Q: The target is a DUF961 family protein from Gemella, possibly a single domain of it: MRFNKIVVDVEKMLGNLKFTKSRSKDRYGFPGQKEYIVTLYSDKVGETFDVVFLKEVNFEPDTPVELVGEVTLKVSAVELKQGELERIDLLHKISAEDIKRKGSAVVGNDKK

The starting binder is a nanobody, numbered sequentially along its chain: EVQLVESGGGLVQAGGSLRLSCVASGITSSLFLMAWYRQPPGNERDWVATIFGDIIIYADSVKGRFTVSRDNAKNTLYLQMNSLEPEDTATYYCWDVFRYIWGQGTLVTVSS

Computed backbone of the complex, before any changes:
């Protein structure tokens, strides 16, 4: 399946980010694997948005965070089959390699 | 309450042009991540174009013929469609990706 991709310049396009919450779901097309949906607030956009990780992410609400590594928006370039309600989150999907507390040298979750 | 309303659809001869509008009501922030989709009769919804900040990407089938623009002062997203072909016949939808809302659609019919 061909798709289109935008490499996201987080500072210019999303600005400052705060952690809101996370949840898990089964990874579509990869039975037995989970993905973790992390909801962040963007001050530049003034809205929340989701980022998907393959590892669990857990911070306190409103923790300032930074996305680590290449951040991409992937866009489905072709038709979705029937059952599109389950797949609507695949139309535009933001991914990052990792996430950390803003200003920290340590990636991943806050200290616990 | 946020709503998206598309307009500008209609009947047009092949080779003609139309400009679609998508007006967002109930918000004053920018239309930062928006997309156009289209659903041909009896088919699934296909991606047309995405605008993310200043970056615009298009499906191959419309590149060079369609142009997306945005007027943040009017909370309006535009789709300029030139050199229309019968295969462009569809209901066109705008989508606010961060706010997860769709417009009601506007029908474009391109006759030979």
């Amino acid at each position: 399946m061909r798709f289109n991709k935008i490499v996201v310049d987080v500072e210019k396009m999303l600005g400052n980010l705060k952690f809101t919450k996370s949840r898990s779901k089964d990874r579509y097309g990869f039975p037995g694997q989970k993905e973790y949906i992390v909801t962040l607030y963007s001050d530049k956009v003034g809205e929340t948005f989701d980022v998907v990780f393959l590892k669990e992410v857990n911070f306190e609400p409103d923790t300032p965070v930074e996305l680590v590594g290449e951040v991409t928006l992937k866009v489905s370039a072709v038709e979705l089959k029937q059952g599109e309600l389950e797949r609507i989150d695949l139309l535009h999907k933001i991914s990052a390699e990792d996430i950390k507390r803003k200003g920290s040298a340590v990636v991943g979750n806050d200290k616990k | 309450e946020v709503q998206l309303v598309e307009s500008g659809g209609g009947l047009v001869q092949a080779g003609g042009s139309l400009r679609l509008s998508c007006v967002a009501s109930g918000i004053t922030s920018s239309l930062f991540l928006m997309a156009w989709y289209r659903q041909p009769p009896g088919n699934e919804r296909d991606w047309v174009a995405t605008i993310f900040g200043d970056i615009i990407i298009y499906a191959d089938s419309v590149k060079g013929r369609f142009t997306v623009s945005r007027d943040n002062a009017k909370n309006t997203l535009y789709l300029q469609m030139n050199s229309l072909e019968p295969e462009d016949t569809a209901t066109y939808y705008c989508w606010d990706v961060f706010r997860y809302i769709w417009g009601q659609g506007t029908l474009v019919t391109v006759s030979s």

A: All structures and binding changes here come from a model's predictions, not from measurements.

Q: What does L33E/Y100F do? The binder's L33, in CDR1, rests against target L73, and its Y100, in CDR3, against target I88.

A: It comes out far behind the starting design in the prediction, and the model cannot place it reliably. A charge beside greasy L73 could be costly, as could losing the tyrosine hydroxyl, but the effects cannot be separated.

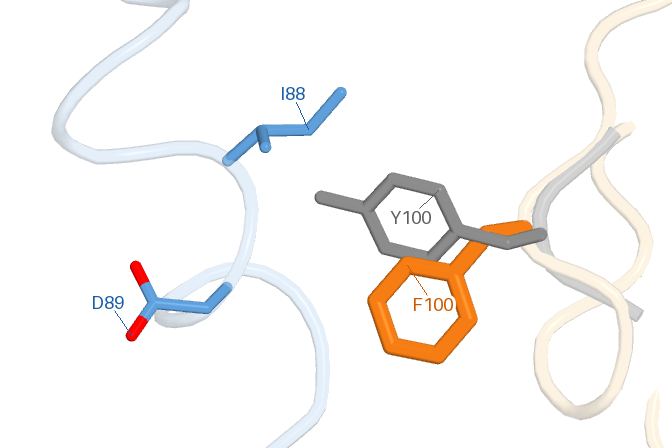
Y100F, overlaid on the earlier design's pose near target I88 and D89, with the old side chain gray, the new one orange and target residues blue. Only one of the repeated predictions is pictured each time, with dashes for its possible hydrogen bonds; the discussion ignores those that don't recur across predictions.

Q: And I57W? That CDR2 isoleucine lies against target I6.

A: This mutant is predicted to bind far more weakly. No dependable pose emerges, perhaps because tryptophan is too bulky for the space beside I6.

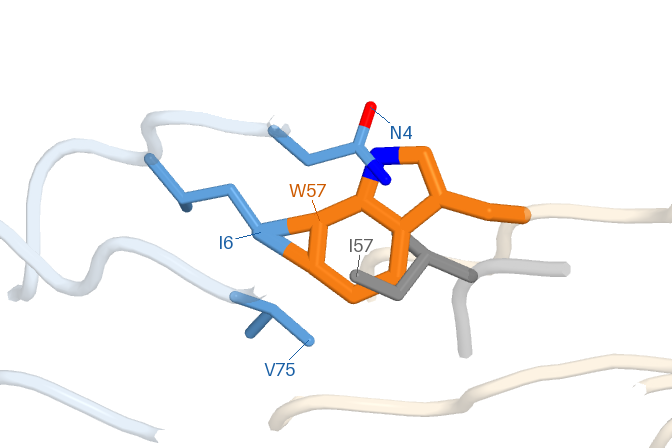
I57W with target N4, I6 and V75.

Q: What about I57L at that same contact, along with S29N, where the CDR1 serine only grazes target V45?

A: By the model, it is much less likely to bind, and its placement is uncertain. Leucine keeps isoleucine's size but branches differently, which may matter, though S29N could also be responsible.

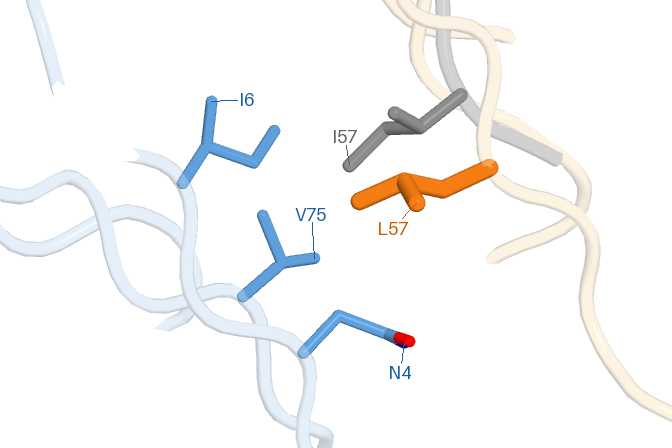
I57L with target N4, I6 and V75.

Q: How does Y100M fare, replacing the ring that touches target I88?

A: It is expected to reduce affinity sharply. There is no trustworthy structure to explain why, but a flexible hydrophobic chain seems a poor substitute here.

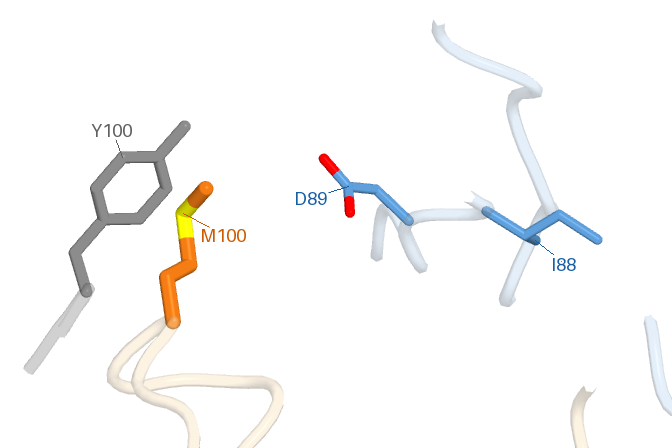
Y100M with target I88 and D89.

Q: Next is I55L/V97W. The binder's I55 meets target I6 and M13, and its V97 meets target H92.

A: The pair falls far behind in the prediction, without a settled pose. Tryptophan may crowd H92, although the edit at 55 could contribute too.

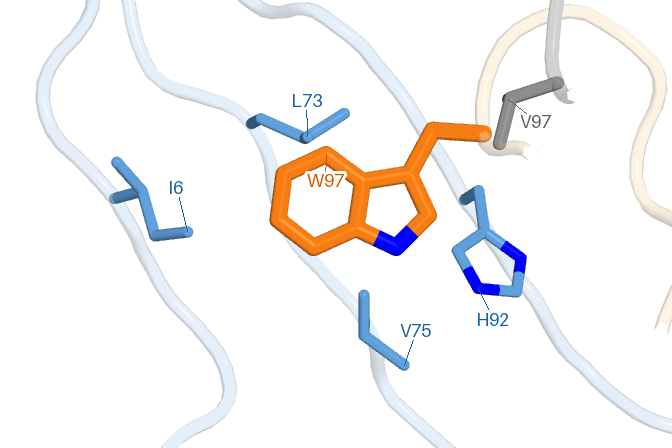
V97W with target I6, L73, V75 and H92.

Q: What of F32Y/I57L? The binder's F32 sits against target M13, and its I57 against target I6.

A: Predicted binding is weaker. Both new side chains keep the same partners, so the contacts do not explain the loss. The starting design remains the best so far.

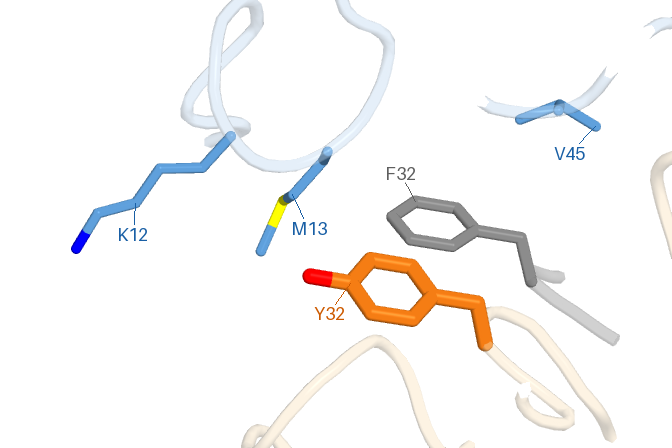
F32Y with target K12, M13 and V45.

Q: Suppose Y100K puts a lysine in place of the tyrosine on target I88?

A: That is expected to enhance affinity, making this the best design so far. The lysine leaves I88 and just reaches target D50. With target D89 also nearby, a positive charge probably suits this acidic spot, offering something that neither methionine nor phenylalanine could.

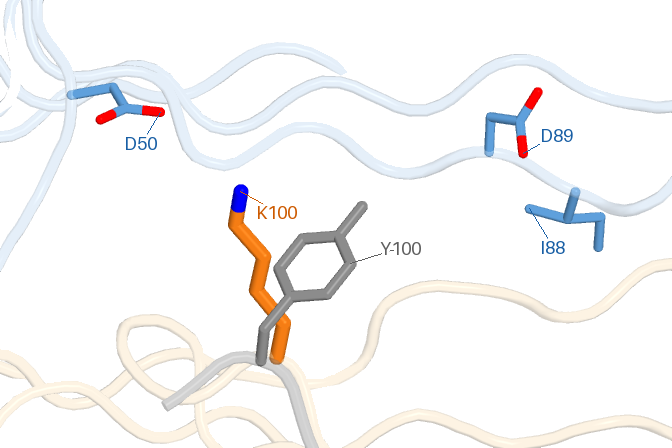
Y100K with target D50, I88 and D89.

Q: Keeping K100, what does S30N/L33F do? The binder's S30 has no lasting contact, while its L33 touches target L73.

A: It comes out ahead in the prediction, and both edits are carried forward. N30 hydrogen-bonds to the backbone of target V45, and F33 spans target L73 and H92. In the binder's framework, Y37 and R45 gain contact with target V78, R45 through a backbone hydrogen bond as well, and D46 no longer sits near the like charge of target E79. The added polar anchor or the broader ring could each account for the gain.

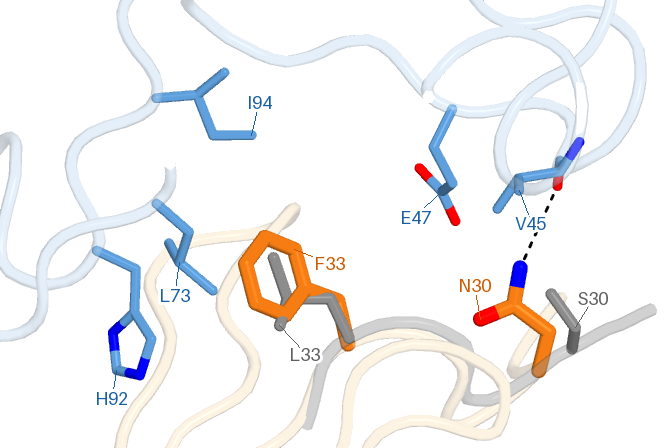
S30N and L33F with target V45, E47, L73, H92 and I94.

Q: On that design, how about F32Y/F52M? The binder's F32 now touches target V45, and its F52 covers target V8, M13, L14 and L73.

A: The model makes it far less likely to bind than the best design so far. The pose shifts, Y32 turns to target K44, M52 misses L14, and the framework's hold on target V78 is lost. Methionine may fill this hydrophobic patch less well than a ring, but F32Y is also a suspect.

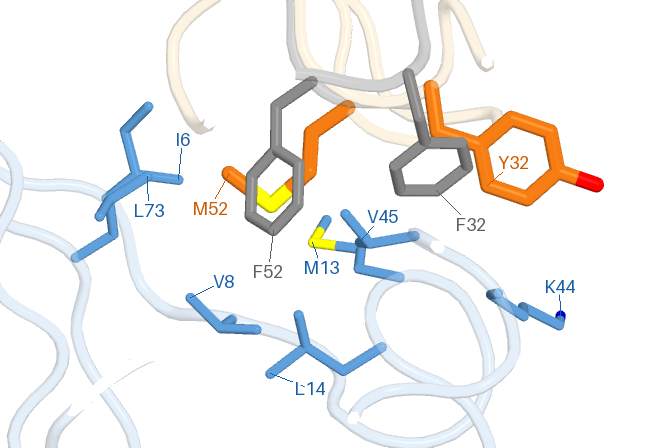
F52M and F32Y with target I6, V8, M13, L14, K44, V45 and L73.

Q: And F52V/F98H? Besides F52 on that patch, it changes the binder's F98, which lies along target V45, E47 and F49.

A: A large drop in affinity is expected, and no reliable complex forms in the model. One ring gives way to a small side chain and the other to a more polar one, so both plausibly give up hydrophobic contact.

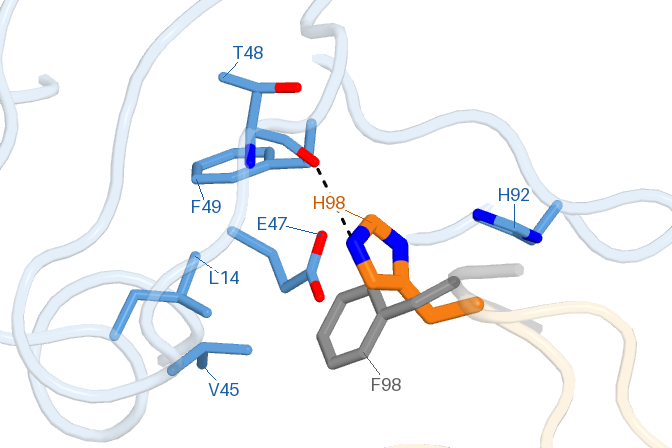
F98H with target L14, V45, E47, T48, F49 and H92.

Q: What happens with F32N/W95M? The binder's F32 touches target V45, and its W95 touches target I88 and L91.

A: This mutant is predicted to bind more weakly. N32 keeps V45 and hydrogen-bonds to the backbone of target M13, but M95 retains only I88, and the binder's Y37 loses target V78 and L91. The new bond apparently cannot repay the lost packing.

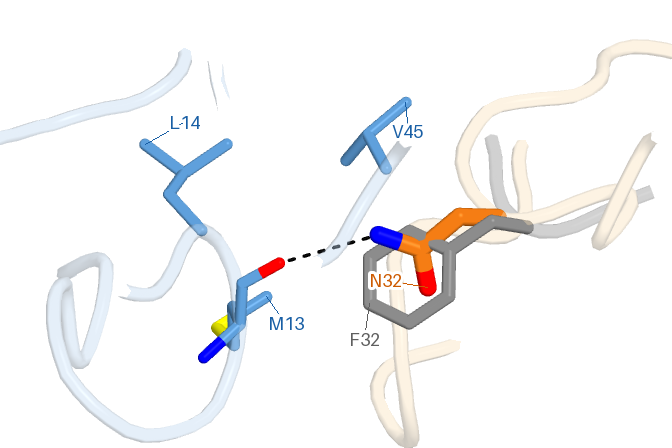
F32N with target M13, L14 and V45.

Q: What about T50S? This CDR2 threonine both presses against target H92 and hydrogen-bonds to it.

A: It lands far behind in the prediction, with no convincing pose. Serine keeps the hydroxyl, so the missing methyl group probably matters, filling space or holding the hydroxyl in position.

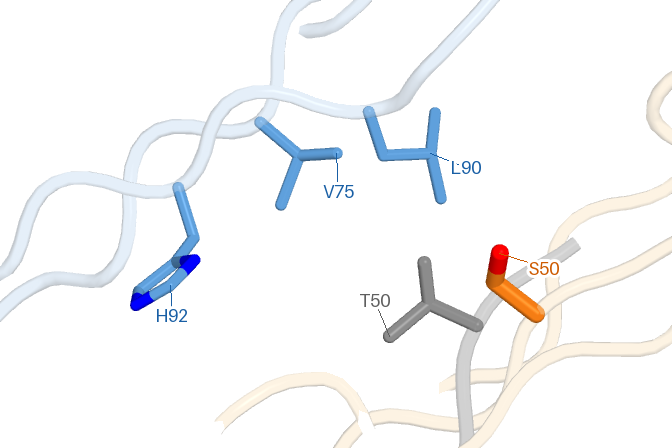
T50S with target V75, L90 and H92.

Q: And A35D, where the binder's alanine just brushes target H92?

A: Binding is predicted to be much weaker. D35 does hydrogen-bond to H92, but the binder shifts and its Y37 loses target V78, L91 and H92. There may be too little room here for a larger side chain, especially a charged one.

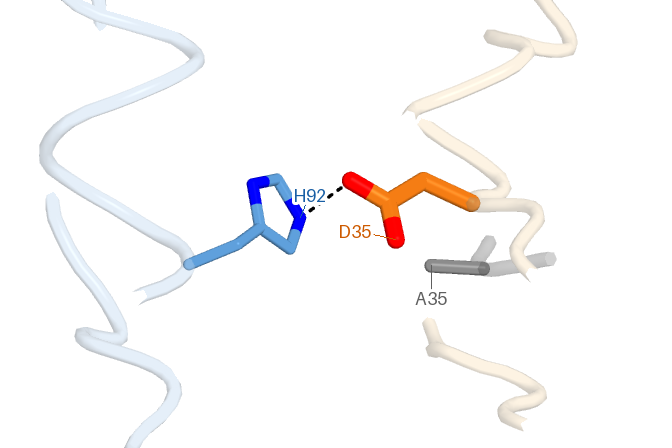
A35D with target H92.

Q: How does F32H/I57V do, changing the binder's contacts with target V45 and I6, respectively?

A: By the model, it is far less likely to bind. H32 keeps V45 and adds target M13, including a hydrogen bond to its backbone, while V57 touches target F3 and I6. Yet the binder's Y37 and R45 let go of target V78, which may outweigh those additions.

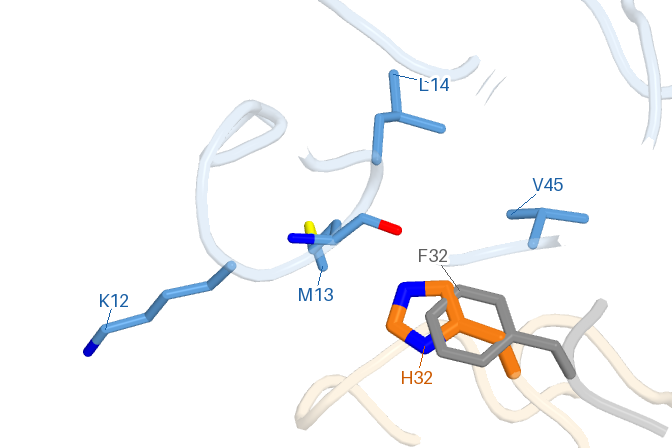
F32H with target K12, M13, L14 and V45.

Q: What about T50I/V97S? Both binder residues touch target H92, and T50 hydrogen-bonds to it.

A: Together they are expected to reduce affinity greatly. The pose moves, with I50 going to target F3 and L90 and the binder's F33 leaving H92, although S97 makes a backbone hydrogen bond to it. Isoleucine has no hydroxyl to replace threonine's, a plausible cause that this pair does not isolate.

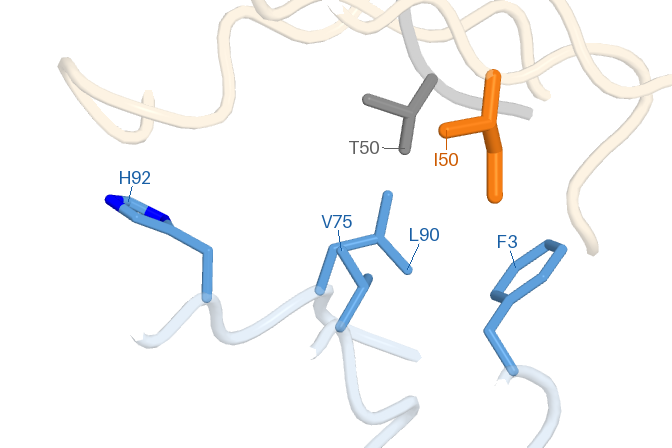
T50I with target F3, V75, L90 and H92.

Q: And F33Y/R99K? The binder's F33 contacts target L73 and H92, and its R99 forms a salt bridge with target E47.

A: It comes out about level in the prediction, so neither edit is kept. Y33 holds H92 but not L73, and K99 preserves the salt bridge. Retaining a ring and a positive charge probably leaves the essentials intact.

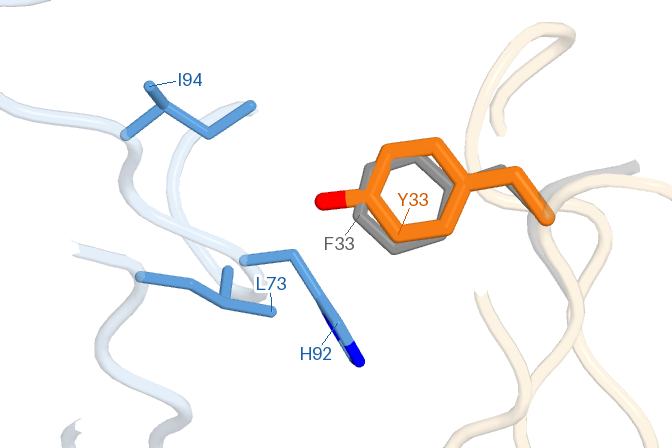
F33Y with target L73, H92 and I94.

Q: What if T50N replaces the threonine bonded to target H92?

A: The mutant is predicted to bind much more weakly. N50 makes only glancing contact with target N4, and the binder shifts, taking its F33 off H92. Taken with serine and isoleucine, this suggests the site needs threonine's combination of hydroxyl and compact, branched shape.

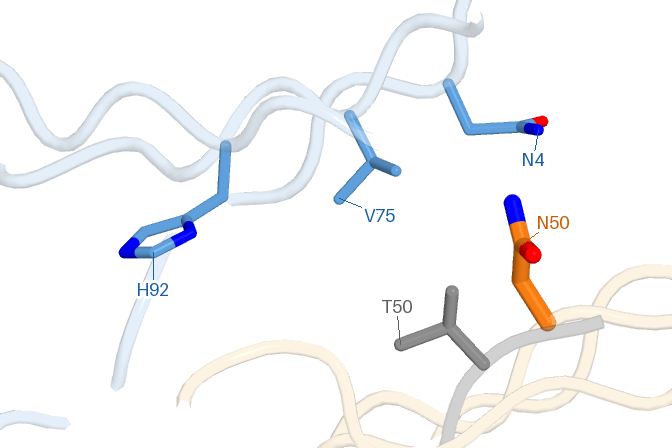
T50N with target N4, V75 and H92.

Q: How about A35H, at the alanine lightly touching target H92?

A: It trails far behind in the prediction. H35 meets target L90 in a displaced pose, and the binder's Y37 loses target V78, L91 and H92, just as with aspartate. Two chemically different replacements causing the same loss point to size as the likely problem.

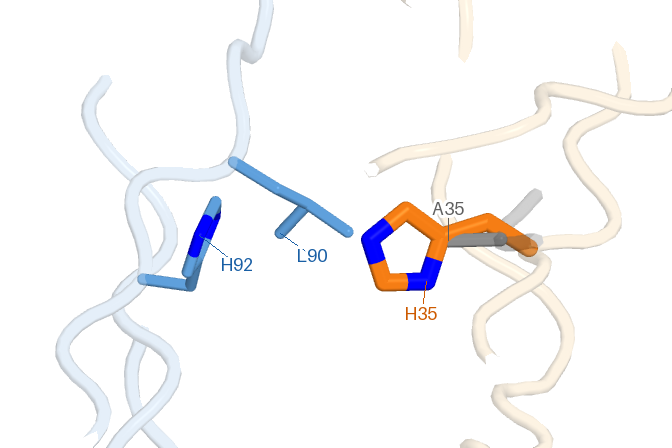
A35H with target L90 and H92.

Q: What does L31I/R99H do? The binder's L31 has no persistent target contact, and its R99 is salt-bridged to target E47.

A: This mutant is predicted to bind more tightly than the best design so far, and both edits are kept. H99 hydrogen-bonds to E47, as does the binder's S29, while I31 still makes no regular contact. The binder's F32 gains target L14, and its F33 trades target L73 for I94. The shorter histidine may let CDR1 approach E47, or I31 may reshape that loop; neither edit can take sole credit.

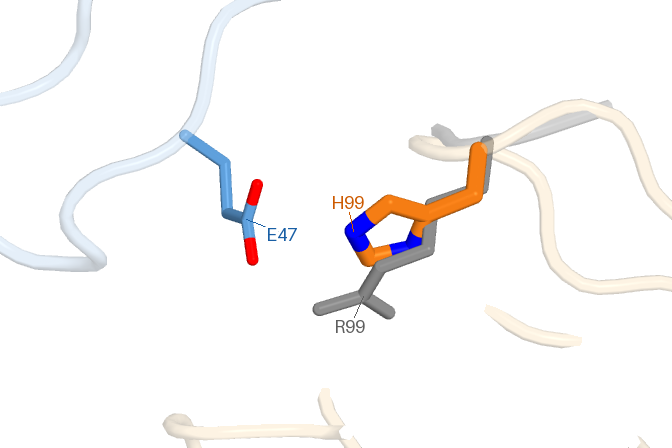
R99H with target E47.

Q: Which design is best overall?

A: The one carrying S30N/L31I/L33F/R99H/Y100K, which comes out far ahead of the start in the prediction and has a confidently modelled interface: EVQLVESGGGLVQAGGSLRLSCVASGITSNIFFMAWYRQPPGNERDWVATIFGDIIIYADSVKGRFTVSRDNAKNTLYLQMNSLEPEDTATYYCWDVFHKIWGQGTLVTVSS

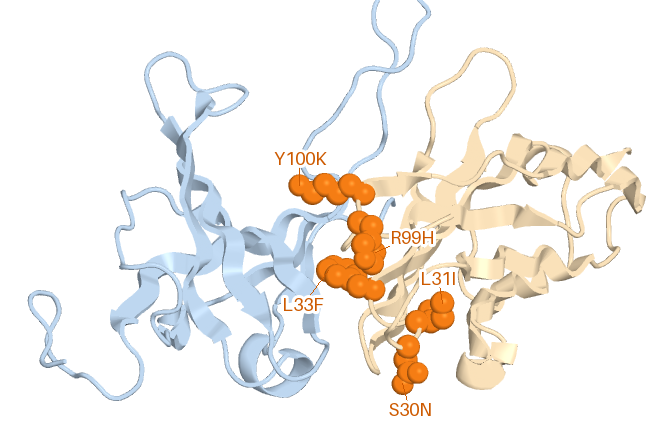
The whole final complex, with the target pale blue, the binder pale orange and side chains that differ from the start as orange spheres.

Q: So what does this target want from a binder?

A: The predictions favor a close fit around target H92, made by the binder's F33, Y37, T50 and V97. Threonine at 50 and a small alanine at 35 have the clearest support, since single edits at either are expected to reduce affinity greatly.

Around that centre, they favor hydrophobic side chains: binder F32 and F52 on the target patch spanning M13, L14, V45 and I94, F98 on target V45 and F49, I55 on target M13, I57 on target F3 and I6, and W95 on target L91. Most of these were changed only in pairs, so their individual importance is less certain. The binder's R45 adds a backbone hydrogen bond to target V78, a contact lost in several mutants predicted to bind more weakly.

The target's acidic residues call for complementary partners. In the final design, binder K100 forms salt bridges with target D50 and D89, despite the like charge of target R23 nearby, and binder S29 and H99 hydrogen-bond to target E47, where a salt bridge appears unnecessary.

The predictions argue against enlarging binder position 35, replacing T50, putting tryptophan at 57 or methionine at 100, and gaining a hydrogen bond at the expense of the surrounding packing.